# Mutating a minibinder against a Sphingobium polyketide cyclase

The surface this binder covers on its target, a polyketide cyclase from Sphingobium, is mostly helical, with loops at its edges and a mix of hydrophobic and charged side chains. The 80-residue minibinder meets it with its first and third helices. All structures and outcomes here are computed, and none has been checked by experiment.

Target sequence: MMLPARSFSVSIAMEAKALYDLIWQPEFFPKWALGLAESDLRMEDGRWQADGPEGPIHIRFTPYNDFGVMDHFVDTGEGPEIHVPLRVVENGAGAEVIITLFRQPDMDEERFAGDIKLVNRDLKALKKLVEG

Starting binder: SDKDLSQEELNKRFVKALLRLMALVKKGIEKGIPAEKIREKGEELIEKEFSIPKVRRALKAILNRFIERRKEIEALKRAQ

A model of the two together, with the target as the first chain:
């Protein structure tokens, strides 16, 4: 079954490979992604954890690569992992950071619209942080 | 001190520190400086700039990953 999906992006005035090397680190996410900043992202027992509404959740990050991929997978303990695609691609002398949101089956339209607003805010914060 | 900075100021300082660590590691490995000495210099930078333990741990973990990644790059270059 296909889920509804929305993709968002921001252009950043930094060479794409340099930007990827800077931001792919799991510990960097809380500096711009507000949800992770408030969720105490931490490494425990070889796994990344954060605080979720019903207790700790686990987060799996893609390893370093040459293709600009810095996805993560959220395991809430219920159902399949939630895949959050996140890519850094070349845009001439700069970079484009692209994120995709999948509307989960139990998520109503208002909740999904809220997530969209948060993602767009986070992308703007990332731009300001690394260009600043 | 970093304990007196706003969250926005801390985040910008974190970015600047990462950029300095990336440059330190790249140049050190290219010049053949032993990884342990590069790590010592990077840890000195981290401890001088930050006092918050969680921030220090994050930057030290990232420093180690920069070192390992740069060593892999140089090994691949020699194999080519």
């Amino acid at each position: 079954m296909m889920l509804p999906a929305r993709s968002f992006s921001v252009s950043i005035a930094m060479e794409a490979k340099a930007l990827y090397d800077l931001i792919w680190q799991p510990e960097f996410f809380p500096k711009w992604a507000l949800g992770l900043a408030e969720s105490d992202l931490r490494m425990e027992d070889g796994r990344w954890q954060a605080d979720g509404p019903e207790g700790p959740i686990h987060i799996r990050f893609t390893p370093y690569n040459d293709f600009g991929v810095m996805d993560h997978f959220v395991d809430t303990g219920e159902g399949p992992e939630i895949h959050v695609p996140l890519r850094v691609v070349e845009n001439g002398a700069g970079a484009e950071v692209i994120i995709t949101l999948f509307r989960q089956p139990d998520m109503d339209e208002e909740r999904f619209a809220g997530d969209i607003k948060l993602v767009n805010r986070d992308l703007k914060a990332l731009k300001k942080l690394v260009e600043g | 001190s970093d304990k007196d900075l706003s969250q926005e100021e801390l985040n910008k300082r974190f970015v600047k520190a990462l950029l300095r660590l990336m440059a330190l590691v790249k140049k050190g490995i290219e010049k053949g400086i032993p990884a342990e000495k590069i790590r010592e210099k990077g840890e000195e930078l981290i401890e001088k700039e930050f006092s918050i333990p969680k921030v220090r741990r994050a930057l030290k973990a990232i420093l180690n990953r920069f070192i390992e990644r740069r060593k892999e790059i140089e090994a691949l270059k020699r194999a080519q």

Each variant is built on the running best and compared with it. Mutations are always in the binder.

1. The first mutation is A58E, in helix 3, where alanine rests against target E27. If the binder undergoes A58E, its complex with the target is predicted to form more readily. The glutamate keeps that contact and adds a salt bridge to target K31, a likely source of the gain, while binder K12 picks up a hydrogen bond to the backbone of target K128. This variant becomes the running best.

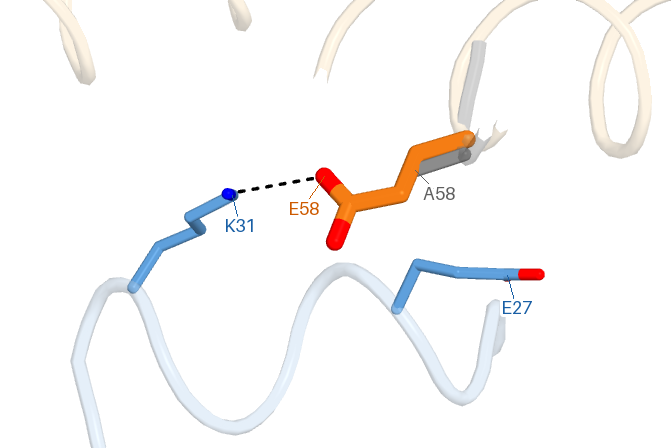
A58E beside target E27 and K31, with the old side chain in gray, the new one in orange and target residues in blue. Only one of the repeated predictions is pictured each time, with dashes for its possible hydrogen bonds; the text counts only contacts that most of the models share.

2. E8D shortens a helix 1 glutamate that forms a salt bridge with target K128. With E8D, predicted binding comes out about equal to the running best. The aspartate finds no steady partner, and binder K54 loses its bridge to target D40, so both ion pairs appear dispensable. E8 stays.

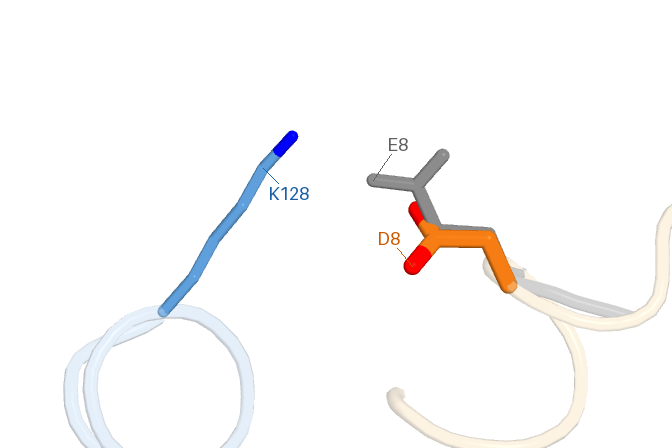
E8D with target K128.

3. F14I replaces a helix 1 ring that lies against target F28 and K31. Predicted affinity is essentially flat. Isoleucine touches only K31, suggesting that a smaller hydrophobic side chain can serve here without reaching F28. The running best is unchanged.

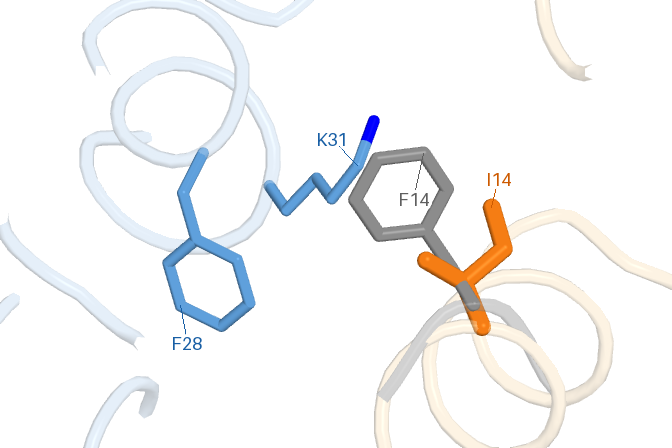
F14I with target F28 and K31.

4. I62A trims a helix 3 side chain that sits against target Q25 and E27. If the binder undergoes I62A, the complex is expected to form far less readily. Alanine only grazes Q25, and binder E58 loses its packing against E27. Even polar target residues have carbon-rich stems, and isoleucine probably covers them in a way a methyl group cannot. I62 stays.

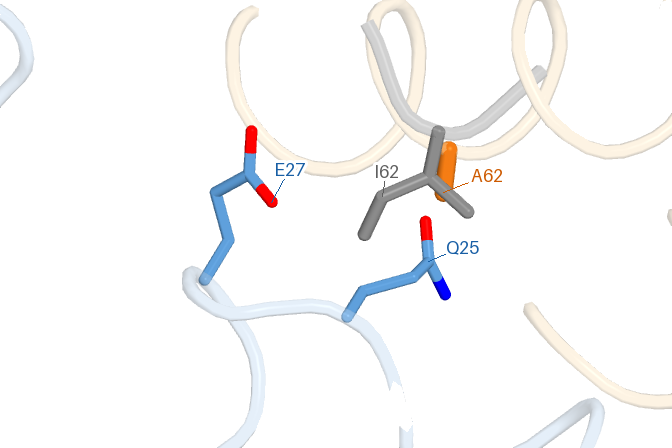
I62A with target Q25 and E27.

5. N11Q and R69M come together. Binder N11 touches target K31 and hydrogen-bonds to its backbone, while binder R69 lies on target Y64 and pairs with D66. With both mutations, modelled binding comes out much weaker than for the running best. Glutamine only brushes target K31 and L129, and methionine contacts W24 and Y64 without the salt bridge. Either lost polar contact could matter, and this variant cannot separate them. Neither mutation is kept.

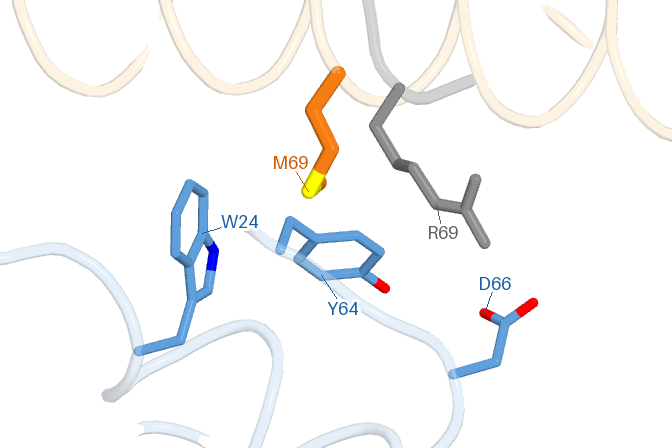
R69M with target W24, Y64 and D66.

6. K12P changes a helix 1 lysine that touches target L129 and hydrogen-bonds to the backbone of K128. Predicted affinity drops sharply. Proline still meets L129, but the hydrogen bond is gone, as is the salt bridge from binder E8. Proline also lacks the backbone NH that a helix relies on, so it may distort this stretch. K12 stays.

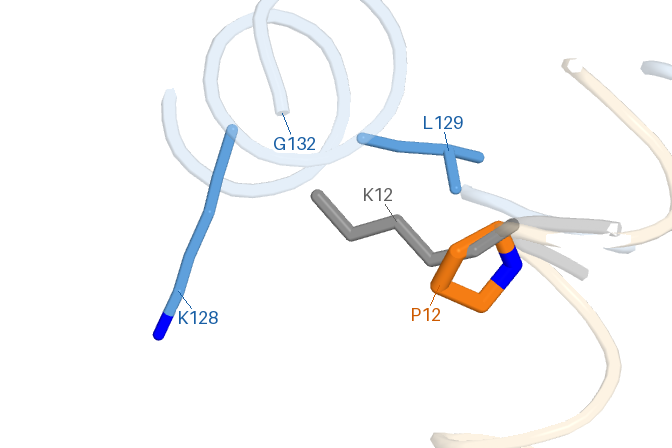
K12P with target K128, L129 and G132.

7. V15W and L18Q alter two neighbors on helix 1. Both touch target L22 and F28, and V15 also reaches L129. If the binder undergoes this pair of mutations, the complex is predicted to form far less readily. No reliable bound arrangement emerges. Tryptophan may crowd this hydrophobic patch, or glutamine may be too polar for it, but the effects cannot be told apart. Both are dropped.

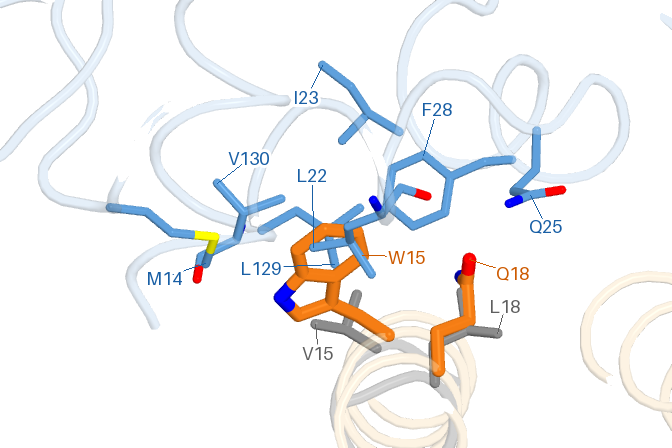
V15W and L18Q laid onto the earlier design's pose, near target L22, F28 and L129.

8. R65H and R69F replace two helix 3 arginines. R65 lies on target W24, hydrogen-bonds to Q25 and pairs with E27, while R69 meets target Y64 and D66. With these mutations, computed binding comes out far weaker than for the running best. The binder's placement becomes uncertain, so no new contacts can be trusted. Removing two positive charges opposite acidic residues is a plausible cause, though neither mutation can be singled out. Both arginines stay.

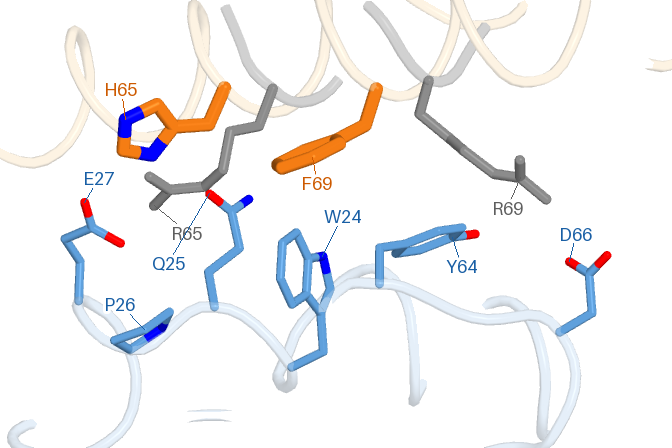
R65H and R69F with target W24, Q25, E27, Y64 and D66.

9. F14D puts an acid in place of the ring that contacts target F28 and K31. Predicted affinity falls steeply, and the model settles on no dependable pose. Since isoleucine is tolerated here, the likely problem is a short, charged group that is costly to bury where a nonpolar one sat. F14 stays.

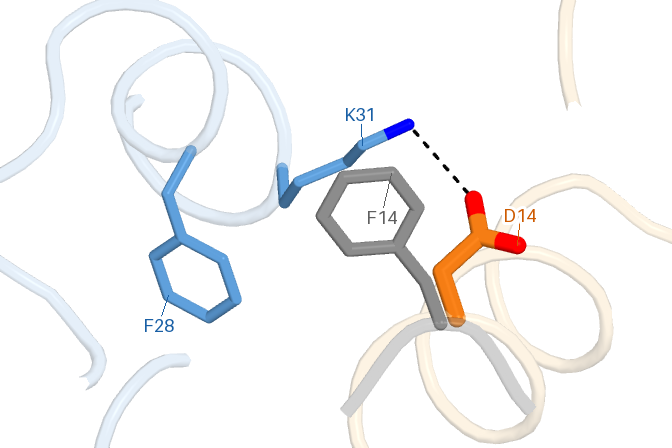
F14D with target F28 and K31.

10. F66K changes a helix 3 phenylalanine that only skims target D21 and Q25. If the binder undergoes F66K, the complex is expected to form more readily. Lysine hydrogen-bonds to the backbone of D21, although binder R65 loses its hydrogen bond to Q25. In this setting, a flexible donor may do more than a loosely placed ring. The variant, carrying A58E and F66K, becomes the running best.

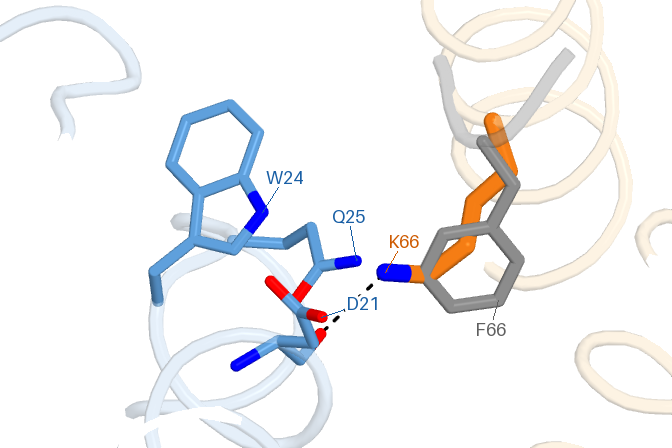
F66K with target D21, W24 and Q25.

11. I62H revisits the isoleucine lying against target Q25 and E27. With I62H, predicted binding comes out much weaker than for the running best. Histidine touches both residues and even hydrogen-bonds to Q25, but binder K54 loses its links to target D40 and L41, and binder E58 no longer packs against E27. Taken with I62A, this suggests that a snug aliphatic shape matters more than an extra hydrogen bond. I62 stays.

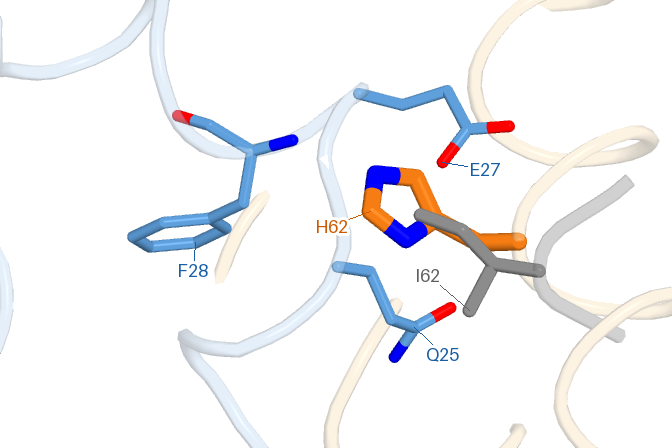
I62H with target Q25, E27 and F28.

12. M22I is paired with K66F, which restores the original phenylalanine. Binder M22, in helix 1, touches target D21 and L22, and binder K66 bonds to the D21 backbone. Predicted affinity goes up. Isoleucine keeps methionine's partners, and F66 now rests against target D21 and Y64. Binder L19 reaches target M14, K26 pairs with D21, and R65 regains its bond to Q25, while N11, L18 and K54 each lose a contact. This design differs from variant 1 only by M22I, which points to the stiffer isoleucine as the useful change, perhaps because it seats both helices better. It becomes the running best.

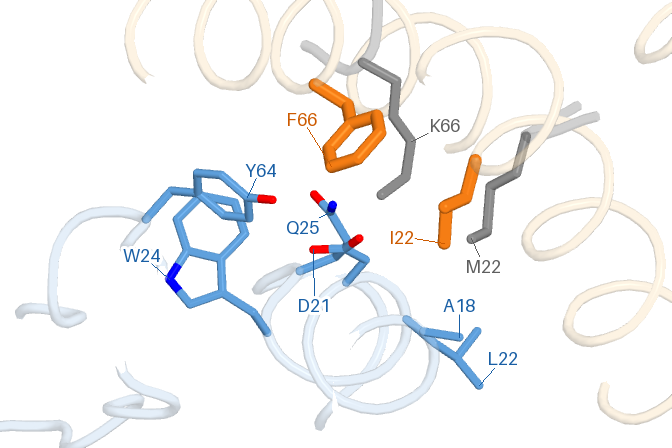
M22I and K66F with target D21, L22, Q25 and Y64.

13. R65S removes the arginine that engages target W24, Q25 and E27. If the binder undergoes R65S, the complex is predicted to form less readily. Serine makes only glancing contact with W24 and Q25. Binder R69 now touches W24 and the backbone of I62 bonds to Q25, but these apparently cannot replace the arginine's reach and charge. R65 stays.

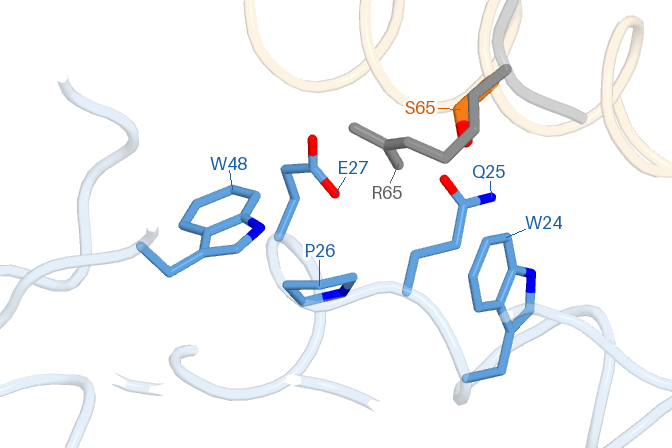
R65S with target W24, Q25 and E27.

14. R65V puts a branched hydrophobic residue at the same site, facing target W24, Q25 and E27. With R65V, modelled binding comes out weaker than for the running best. Valine sits against W24 and Q25 but offers neither the side-chain hydrogen bond nor the salt bridge. Packing alone therefore seems insufficient here, and the arginine is retained.

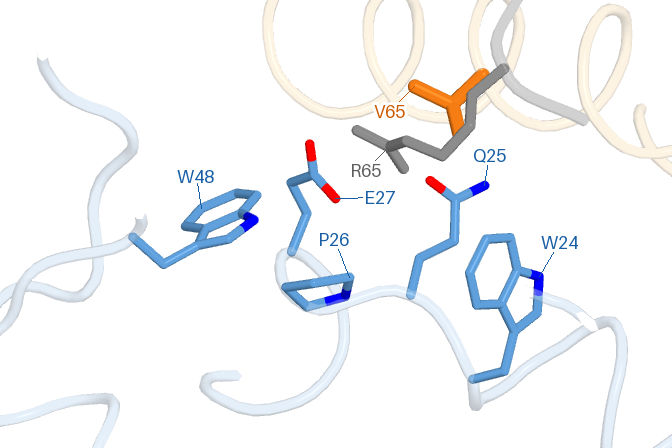
R65V with target W24, Q25 and E27.

15. L18G removes a helix 1 side chain that now touches only target L22. Predicted affinity holds roughly level. Glycine has almost no contact with L22, so the leucine seems to add little, perhaps because binder V15, L19 and I22 also cover that residue. This hints that V15W was the more damaging mutation in variant 7, although glycine is no test of glutamine. L18 stays.

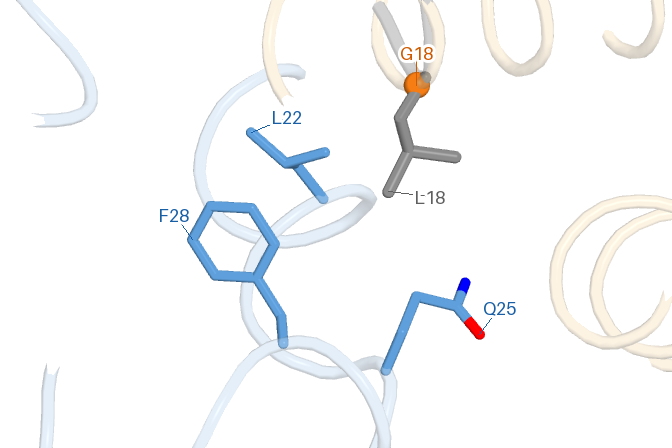
L18G with target L22, Q25 and F28.

16. E8D returns in the current background, where the glutamate is only just in touch with target K128. If the binder undergoes E8D, the complex is expected to form about as readily. Aspartate again makes no lasting contact, consistent with a position at the fringe of the interface. The running best is unchanged.

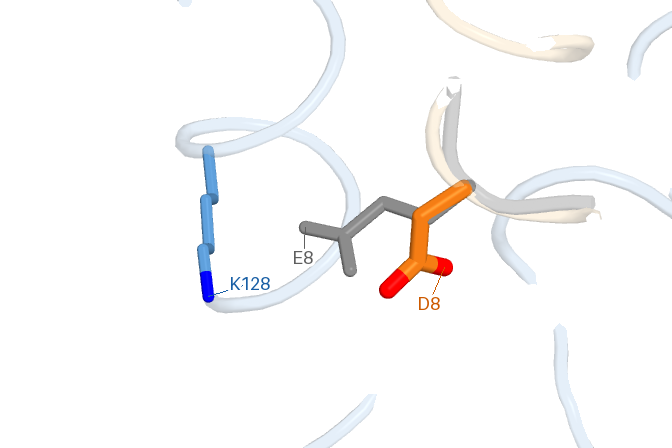
E8D in the later background, with target K128.

17. R69F, this time alone, replaces an arginine lying against target Y64. With R69F, predicted binding comes out weaker than for the running best. Phenylalanine keeps Y64 and adds target W24, so the contacts do not explain the decline. Losing a positive charge near target D66 is one possibility, which would also fit variants 5 and 8. R69 stays.

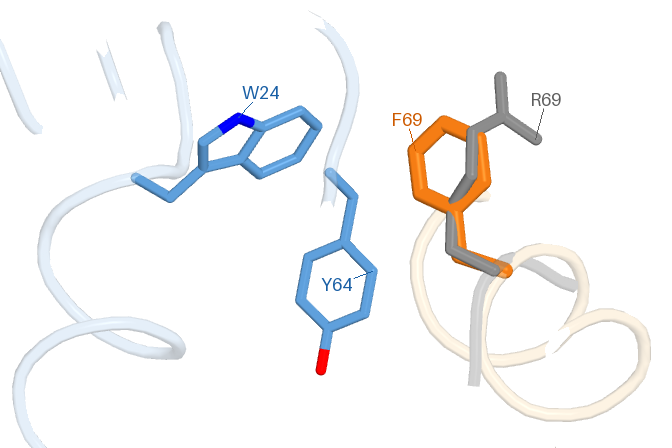
R69F with target W24 and Y64.

The best design overall is variant 12, which differs from the start by M22I and A58E. It is predicted to bind far better than the starting binder, and its interface is modelled with confidence.

Final binder: SDKDLSQEELNKRFVKALLRLIALVKKGIEKGIPAEKIREKGEELIEKEFSIPKVRRELKAILNRFIERRKEIEALKRAQ

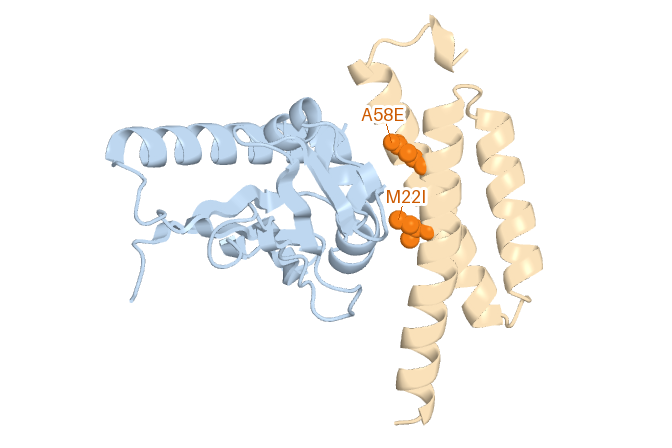
The final complex, with the target in pale blue, the binder in pale orange and the side chains that differ from the start as orange spheres.

For this target, the predictions favor a nonpolar face on helix 1, covering target L22, F28 and L129. That means phenylalanine or isoleucine at binder position 14, isoleucine at 22, and valine at 15, although 15 is never varied alone. Binder K12 adds a hydrogen bond to the target backbone, while positions 8 and 18 tolerate the smaller residues tried.

On helix 3, they favor close packing combined with complementary charge: glutamate at 58 for target K31, isoleucine at 62 against Q25 and E27, arginine at 65 for W24, Q25 and E27, and arginine at 69 beside Y64. Position 66 can use lysine or phenylalanine, with the preference possibly depending on its neighbors. The predictions argue against proline at 12, an acid at 14, a tiny or polar residue at 62, and trading either of those arginines for an uncharged side chain, even one that touches more of the target.